# Editing a minibinder against a cyanobacterial phage tail protein

The target is a phage tail protein from Cyanobacteriota, possibly a single domain of it.

Target sequence: MKPIRQGDVILLPVQQVEGQKIPHLTLAEGEVTGHKHRITEGNAELYEKDSTLYLRVFSELALLAHEEHKAISIPQGDWMVKIQREYEPEGWRYVTD

Starting binder sequence: QSPFDAKDLSPAERALAEKIKADLREIEAEAEAGGGGDETFSEKDVRQVRHDYMDEFMEFRRKLRAQ

Predicted starting complex, target first:
Amino acid sequence: MKPIRQGDVILLPVQQVEGQKIPHLTLAEGEVTGHKHRITEGNAELYEKDSTLYLRVFSELALLAHEEHKAISIPQGDWMVKIQREYEPEGWRYVTD
Amino acid sequence: QSPFDAKDLSPAERALAEKIKADLREIEAEAEAGGGGDETFSEKDVRQVRHDYMDEFMEFRRKLRAQ
Repeated sequence: MKPIRQGDVILLPVQQVEGQKIPHLTLAEGEVTGHKHRITEGNAELYEKDSTLYLRVFSELALLAHEEHKAISIPQGDWMVKIQREYEPEGWRYVTD
Repeated sequence: QSPFDAKDLSPAERALAEKIKADLREIEAEAEAGGGGDETFSEKDVRQVRHDYMDEFMEFRRKLRAQ
């Protein structure tokens, strides 16, 4: 599986999901529009660990919808949710410890 | 030069590195083709994904070494 993008949201495939289950399916809110990226179809769960969101899709497909973007299908699997701005990656670091 | 090509990778680390490199090649090809929509990856998106994958990979190595 390869990374998937809808607007400012990137889903990176990961080997496992950890963290606490979040009782909703809203992945992100667009900084410019205020609109939400959210799962509207399929069977999925959202998790949070260390301020990072993870999506687990149990159905064959889940639908990621947004008010102003074409809806996209997310395959079954585990995904890390990244929220991107137009920002140069080389000036960006994770502070991990 | 790339952490994904280091000579001292264990079999588990090498398997993850090869998957990451395959994913990066795929989105790099998409960016080079110039798709440019909100569903495709731009060159900036590829750089961000490479950075995020590198962090994940280094954390994976760190955890393995702690065992």

All structures and binding effects described here are predicted by computation, and none has been measured.

## H51M

The binder's His51, in helix 2, has no lasting contact with the target. What does methionine do in its place?

The calculation sees little difference, so the starting sequence remains the working design. Met51 finds no steady partner either, and a hydrophobic side chain presumably gains little without a surface to cover.

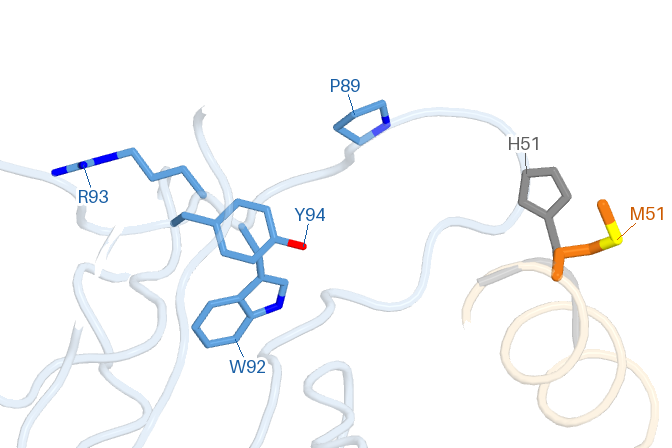
H51M, with the old side chain in gray, the new one in orange, and target Pro89, Trp92, Arg93 and Tyr94 in blue. These views use one predicted model apiece and draw its polar contacts as dashes; the text goes by what most predictions agree on, which may be fewer bonds.

## D52Y

Next door, binder Asp52 rests against target Leu12 and Lys82 and forms a salt bridge with the lysine. Is that charge pair worth trading for a tyrosine?

The variant outperforms the start in silico and becomes the working design. Tyr52 lies against the same residues without the salt bridge, while binder Glu39 loosens from target Lys70 and Ile72. A broad ring probably suits the nonpolar surface formed by the leucine and the lysine's carbon chain.

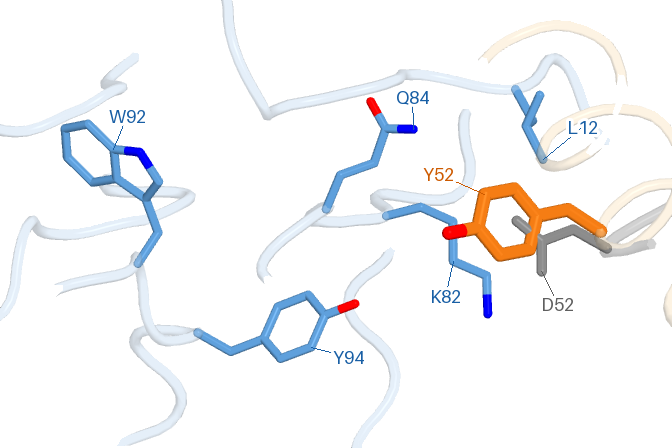
D52Y beside target Leu12, Lys82 and Gln84.

## D38Q

In the binder's loop, Asp38 touches target Gly7 and His69, hydrogen bonding to the histidine and, backbone to backbone, to the glycine. How does the longer, neutral glutamine compare?

It is expected to hurt binding, and Asp38 stays. Gln38 preserves those contacts and adds a hydrogen bond from its backbone to target Arg5, so the contacts do not explain the result. Aspartate's charge or shorter reach may matter.

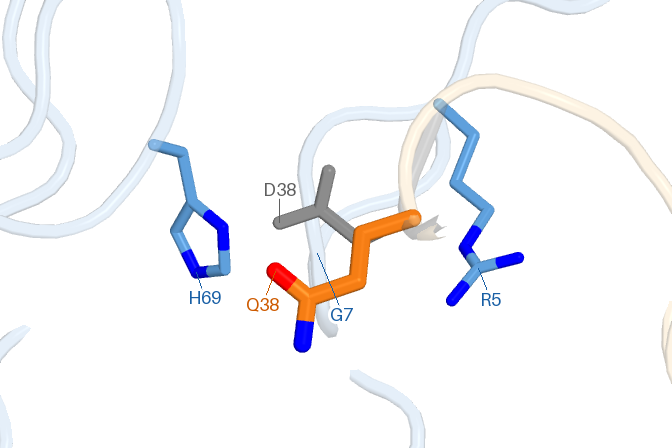
D38Q with target Arg5, Gly7 and His69.

## E39N

Binder Glu39, also in the loop, only grazes target Arg5, Lys70 and Ile72. What follows from shortening it to an uncharged asparagine?

The calculation favors the edit, and it joins the working design. Asn39 settles against target Gln6 and Ile72 and hydrogen bonds to the backbone of Lys70. Binder Asp38 also bonds to that backbone, giving up target Gly7. A compact amide seems to fit the loop more closely to the target's main chain.

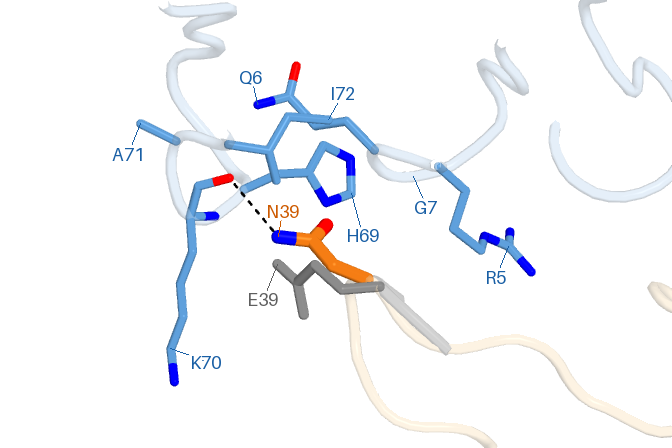
E39N among target Arg5, Gln6, Lys70 and Ile72.

## Y52D

Binder Tyr52 covers target Leu12 and Lys82. With the loop now altered, what happens if aspartate returns?

The reversal is predicted to diminish binding, so Tyr52 is retained. Asp52 touches only Lys82, without its earlier salt bridge, although binder Asp45 gains contact with target Arg5. Uncovering Leu12 is a likely cost.

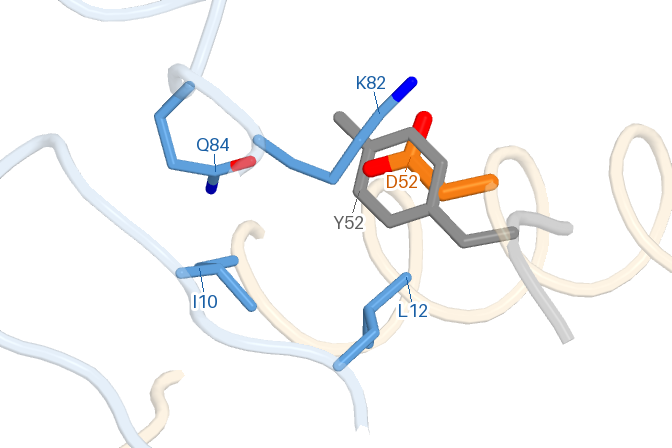
Y52D near target Ile10, Leu12, Lys82 and Gln84.

## H51Y

Binder His51 still lacks a steady partner on the target. Does a larger aromatic ring change anything?

The variant comes out about level in silico and is set aside. Tyr51 forms no stable contact, though binder Ile27 now meets target Pro3 and binder Asn39 meets target Arg5. Together with H51M, this suggests that position 51 contributes little to the interface.

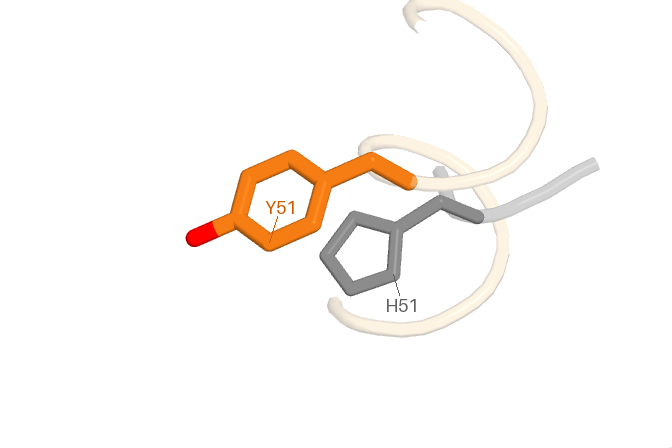
H51Y, with no target residue near enough to be drawn.

## E56Y

Farther along helix 2, binder Glu56 leans on target Met80. How does tyrosine fare here?

It is predicted to boost binding greatly and is carried forward. Tyr56 spans target Val14 and Met80 and hydrogen bonds to the backbone of Gln15, while binder Asn39 picks up contact with target Arg5. Tyrosine probably offers what glutamate cannot: a ring to cover a hydrophobic patch, tipped with a hydroxyl that can reach the backbone beyond.

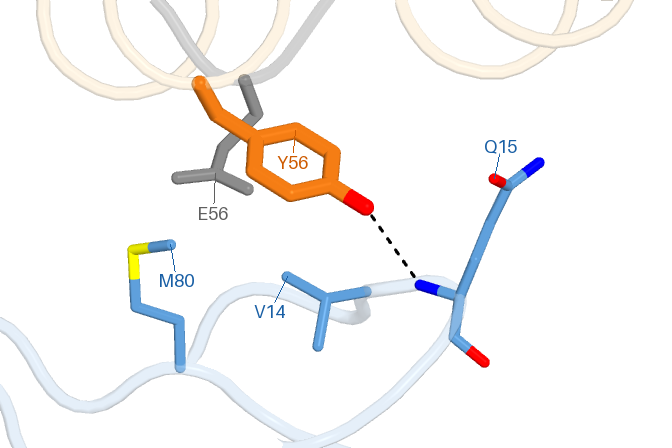
E56Y with target Val14, Gln15 and Met80.

## Y52L

The ring of binder Tyr52 sits on target Leu12 and Lys82. Can leucine, hydrophobic but branched, do the same job?

Leucine underperforms in silico, and the working design keeps tyrosine. Leu52 retains both partners and also reaches target Ile10 and Tyr87, while binder Asn39 loses target Arg5. The contacts offer no clear explanation, but the flat shape of a ring may matter more than having additional neighbors.

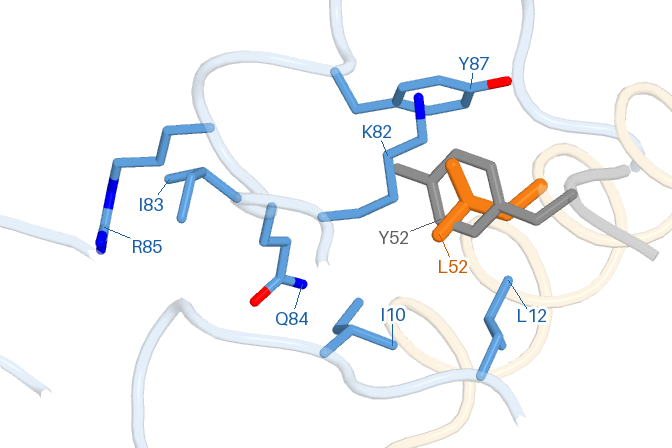
Y52L among target Ile10, Leu12, Lys82 and Tyr87.

## F41W

Phe41, in the binder's loop, lies along target Pro3, Ile4 and Arg5. What comes of enlarging it to tryptophan?

Predicted binding hardly moves, so Phe41 remains. Trp41 holds the same stretch and extends to target Ile10. The site appears to have room for either ring, with phenylalanine already supplying most of the useful contact.

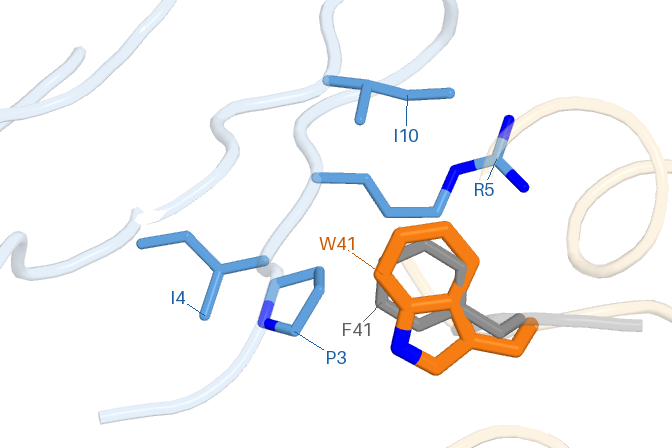
F41W alongside target Pro3, Ile4, Arg5 and Ile10.

## Y56Q

Binder Tyr56 contacts target Val14 and Met80 and bonds to the Gln15 backbone. What if glutamine, which can hydrogen bond but has no ring, takes over?

This edit is disfavored by the calculation and is dropped. Gln56 still touches Val14 and bonds to the backbone of target Pro13 instead, but lets go of Met80. Changes elsewhere, including a salt bridge from binder Glu26 to target Lys2, do not compensate. Covering Val14 and Met80 together seems central to tyrosine's advantage.

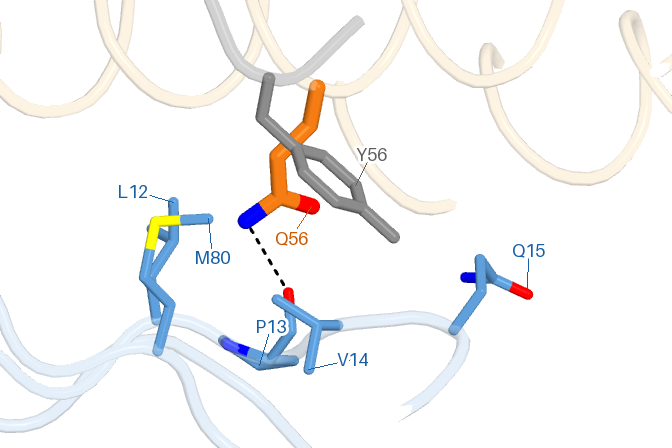
Y56Q near target Pro13, Val14, Gln15 and Met80.

## D38Y

Binder Asp38 now rests on target His69, hydrogen bonding to it and to the Lys70 backbone. Does tyrosine suit this loop position?

The variant underperforms the working design in silico, leaving Asp38 in place. Tyr38 touches target Gln6, Gly7, His69 and Tyr87 and makes a backbone bond with Gly7, but the aspartate's hydrogen bonds vanish. Binder Asn39 also loses its hold on target Arg5, Gln6 and Gly7. As with D38Q, a small acidic residue appears to fit better than a larger neutral one.

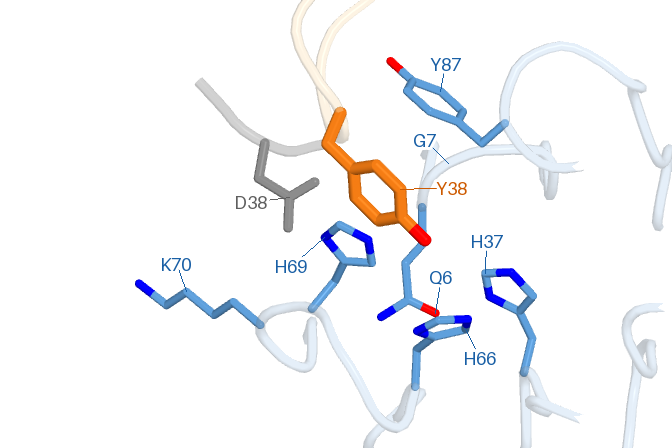
D38Y among target Gln6, Gly7, His69, Lys70 and Tyr87.

## E30N

In helix 1, binder Glu30 forms a salt bridge with target Lys2. What is the effect of asparagine here?

Binding is predicted to diminish, so Glu30 is kept. Asn30 has no steady target contact, probably because it lacks both the reach and the charge. Binder Glu26 pairs with Lys2 instead, and the loop's contacts shift, with binder Asn39 leaving target Arg5 and Gln6. The cost may lie in either the lost pair or that rearrangement.

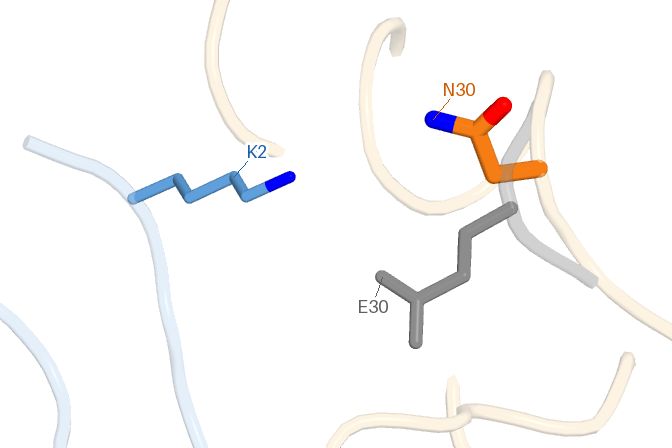
E30N and target Lys2.

## T40Q

Thr40, in the binder's loop, hydrogen bonds through its backbone to target Arg5. How does the design respond to glutamine?

The computed result is essentially a tie, and Thr40 stays. Gln40 makes the same bond, while some contacts shift elsewhere, such as binder Val49 moving from target Pro3 to Leu12. Since the bond comes from the main chain, either side chain can presumably support it.

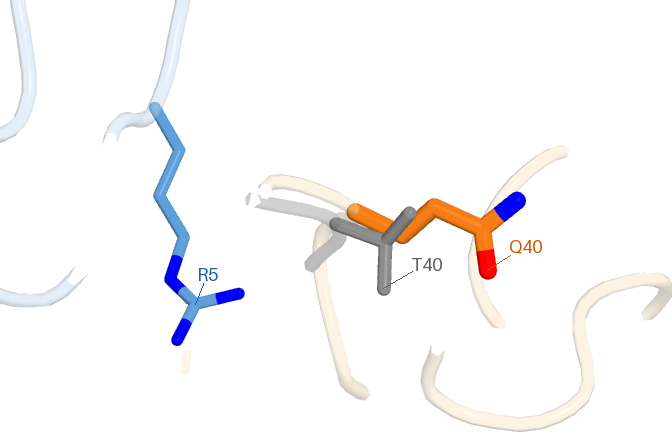
T40Q next to target Arg5.

## N39K

Binder Asn39 nestles against target Arg5, Gln6 and Ile72 and bonds to the backbones of Gly7 and Lys70. What does a long, positively charged lysine do there?

It is expected to hurt binding severely and is not adopted. Lys39 touches target Lys70 and Ile72 and bonds to the Ala71 backbone, but loses the asparagine's other contacts. Binder Asp38 also exchanges its bond to Lys70 for bonds to Arg5 and Gly7. Lysine likely cannot reproduce the amide's close donor and acceptor pairing, and its charge may be unwelcome near Arg5 and Lys70.

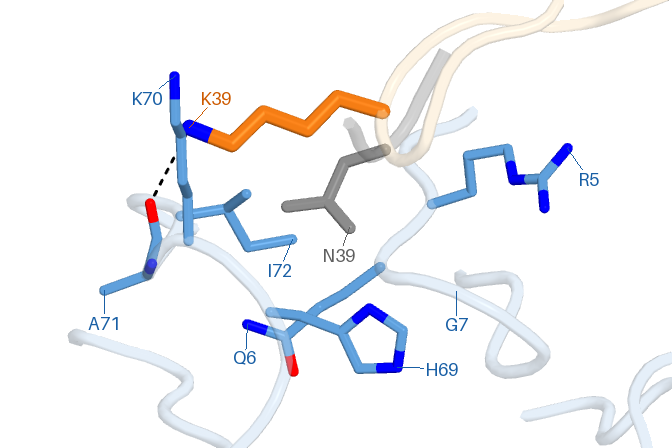
N39K with target Arg5, Gln6, Gly7, Lys70, Ala71 and Ile72.

## K44N

Early in helix 2, binder Lys44 only brushes target Glu86. Does replacing it with asparagine matter?

The calculation has no real preference, and the working design is unchanged. Asn44 has no persistent target contact. The opposite charges were probably too loosely associated to contribute much.

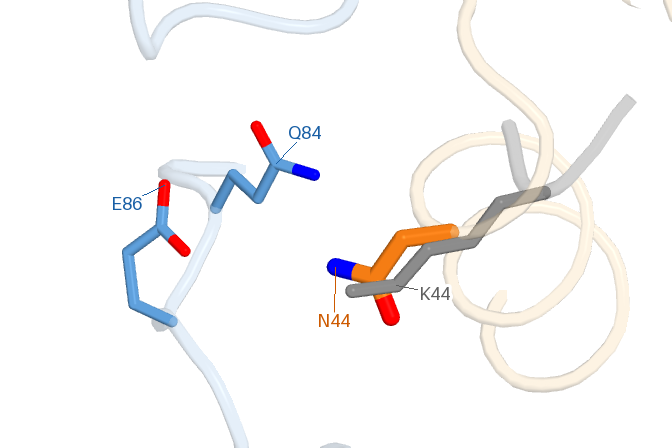
K44N near target Gln84 and Glu86.

## N39W

Binder Asn39 links the target backbone at Gly7 and Lys70 while touching Arg5, Gln6 and Ile72. How does a bulky tryptophan compare?

The calculation disfavors it, so Asn39 remains. Trp39 contacts only target Lys70, and binder Asp38 trades its bond to that residue's backbone for one to Gly7. Taken with glutamate and lysine, this suggests that the site prefers a short, neutral side chain able to bond with the main chain.

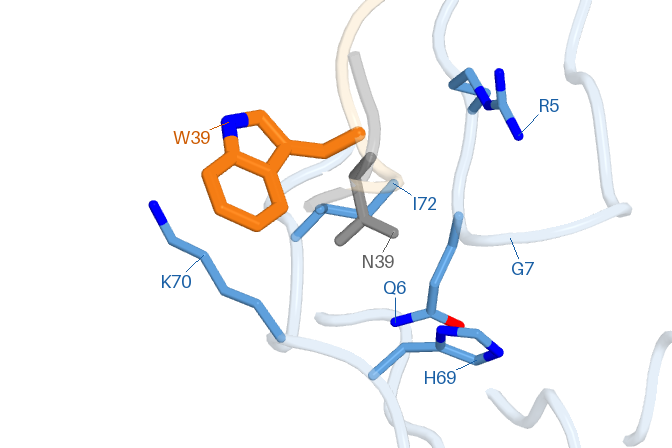
N39W among target Arg5, Gln6, Gly7, Lys70 and Ile72.

## E39N, D52Y and E56Y together

The best design overall carries E39N, D52Y and E56Y. It far outperforms the starting binder in silico, and its interface is predicted with confidence.

Final binder sequence: QSPFDAKDLSPAERALAEKIKADLREIEAEAEAGGGGDNTFSEKDVRQVRHYYMDYFMEFRRKLRAQ

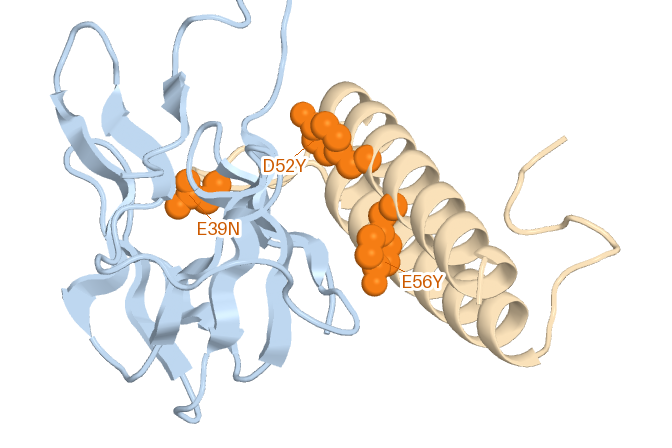
The final complex, with the target in pale blue, the binder in pale orange, and the side chains changed by E39N, D52Y and E56Y as orange spheres.

On the binder's helix 2, the predictions favor tyrosines over the target's nonpolar patches. Tyr56, which brings the largest predicted gain, covers target Val14 and Met80 and bonds to the Gln15 backbone. Tyr52 covers target Leu12 and Lys82. Acidic residues at either position are disfavored, as are leucine at 52 and glutamine at 56.

In the binder's loop, the predictions favor short polar side chains: Asp38 by target His69, and Asn39 between the target backbones at Gly7 and Lys70. Every longer or bulkier residue tried at these positions fares worse, especially lysine at 39. Position 41 accepts either phenylalanine or tryptophan against target Pro3, Ile4 and Arg5.

On helix 1, the calculation prefers Glu30, an acid long enough to pair with target Lys2, over asparagine. The modelled interface also includes binder Asp45 paired with target Arg5, and binder Val49 and Tyr53 against target Pro3, though no variant tests them. The edits tried at binder positions 40, 44 and 51, whose side chains scarcely engage the target, make little predicted difference.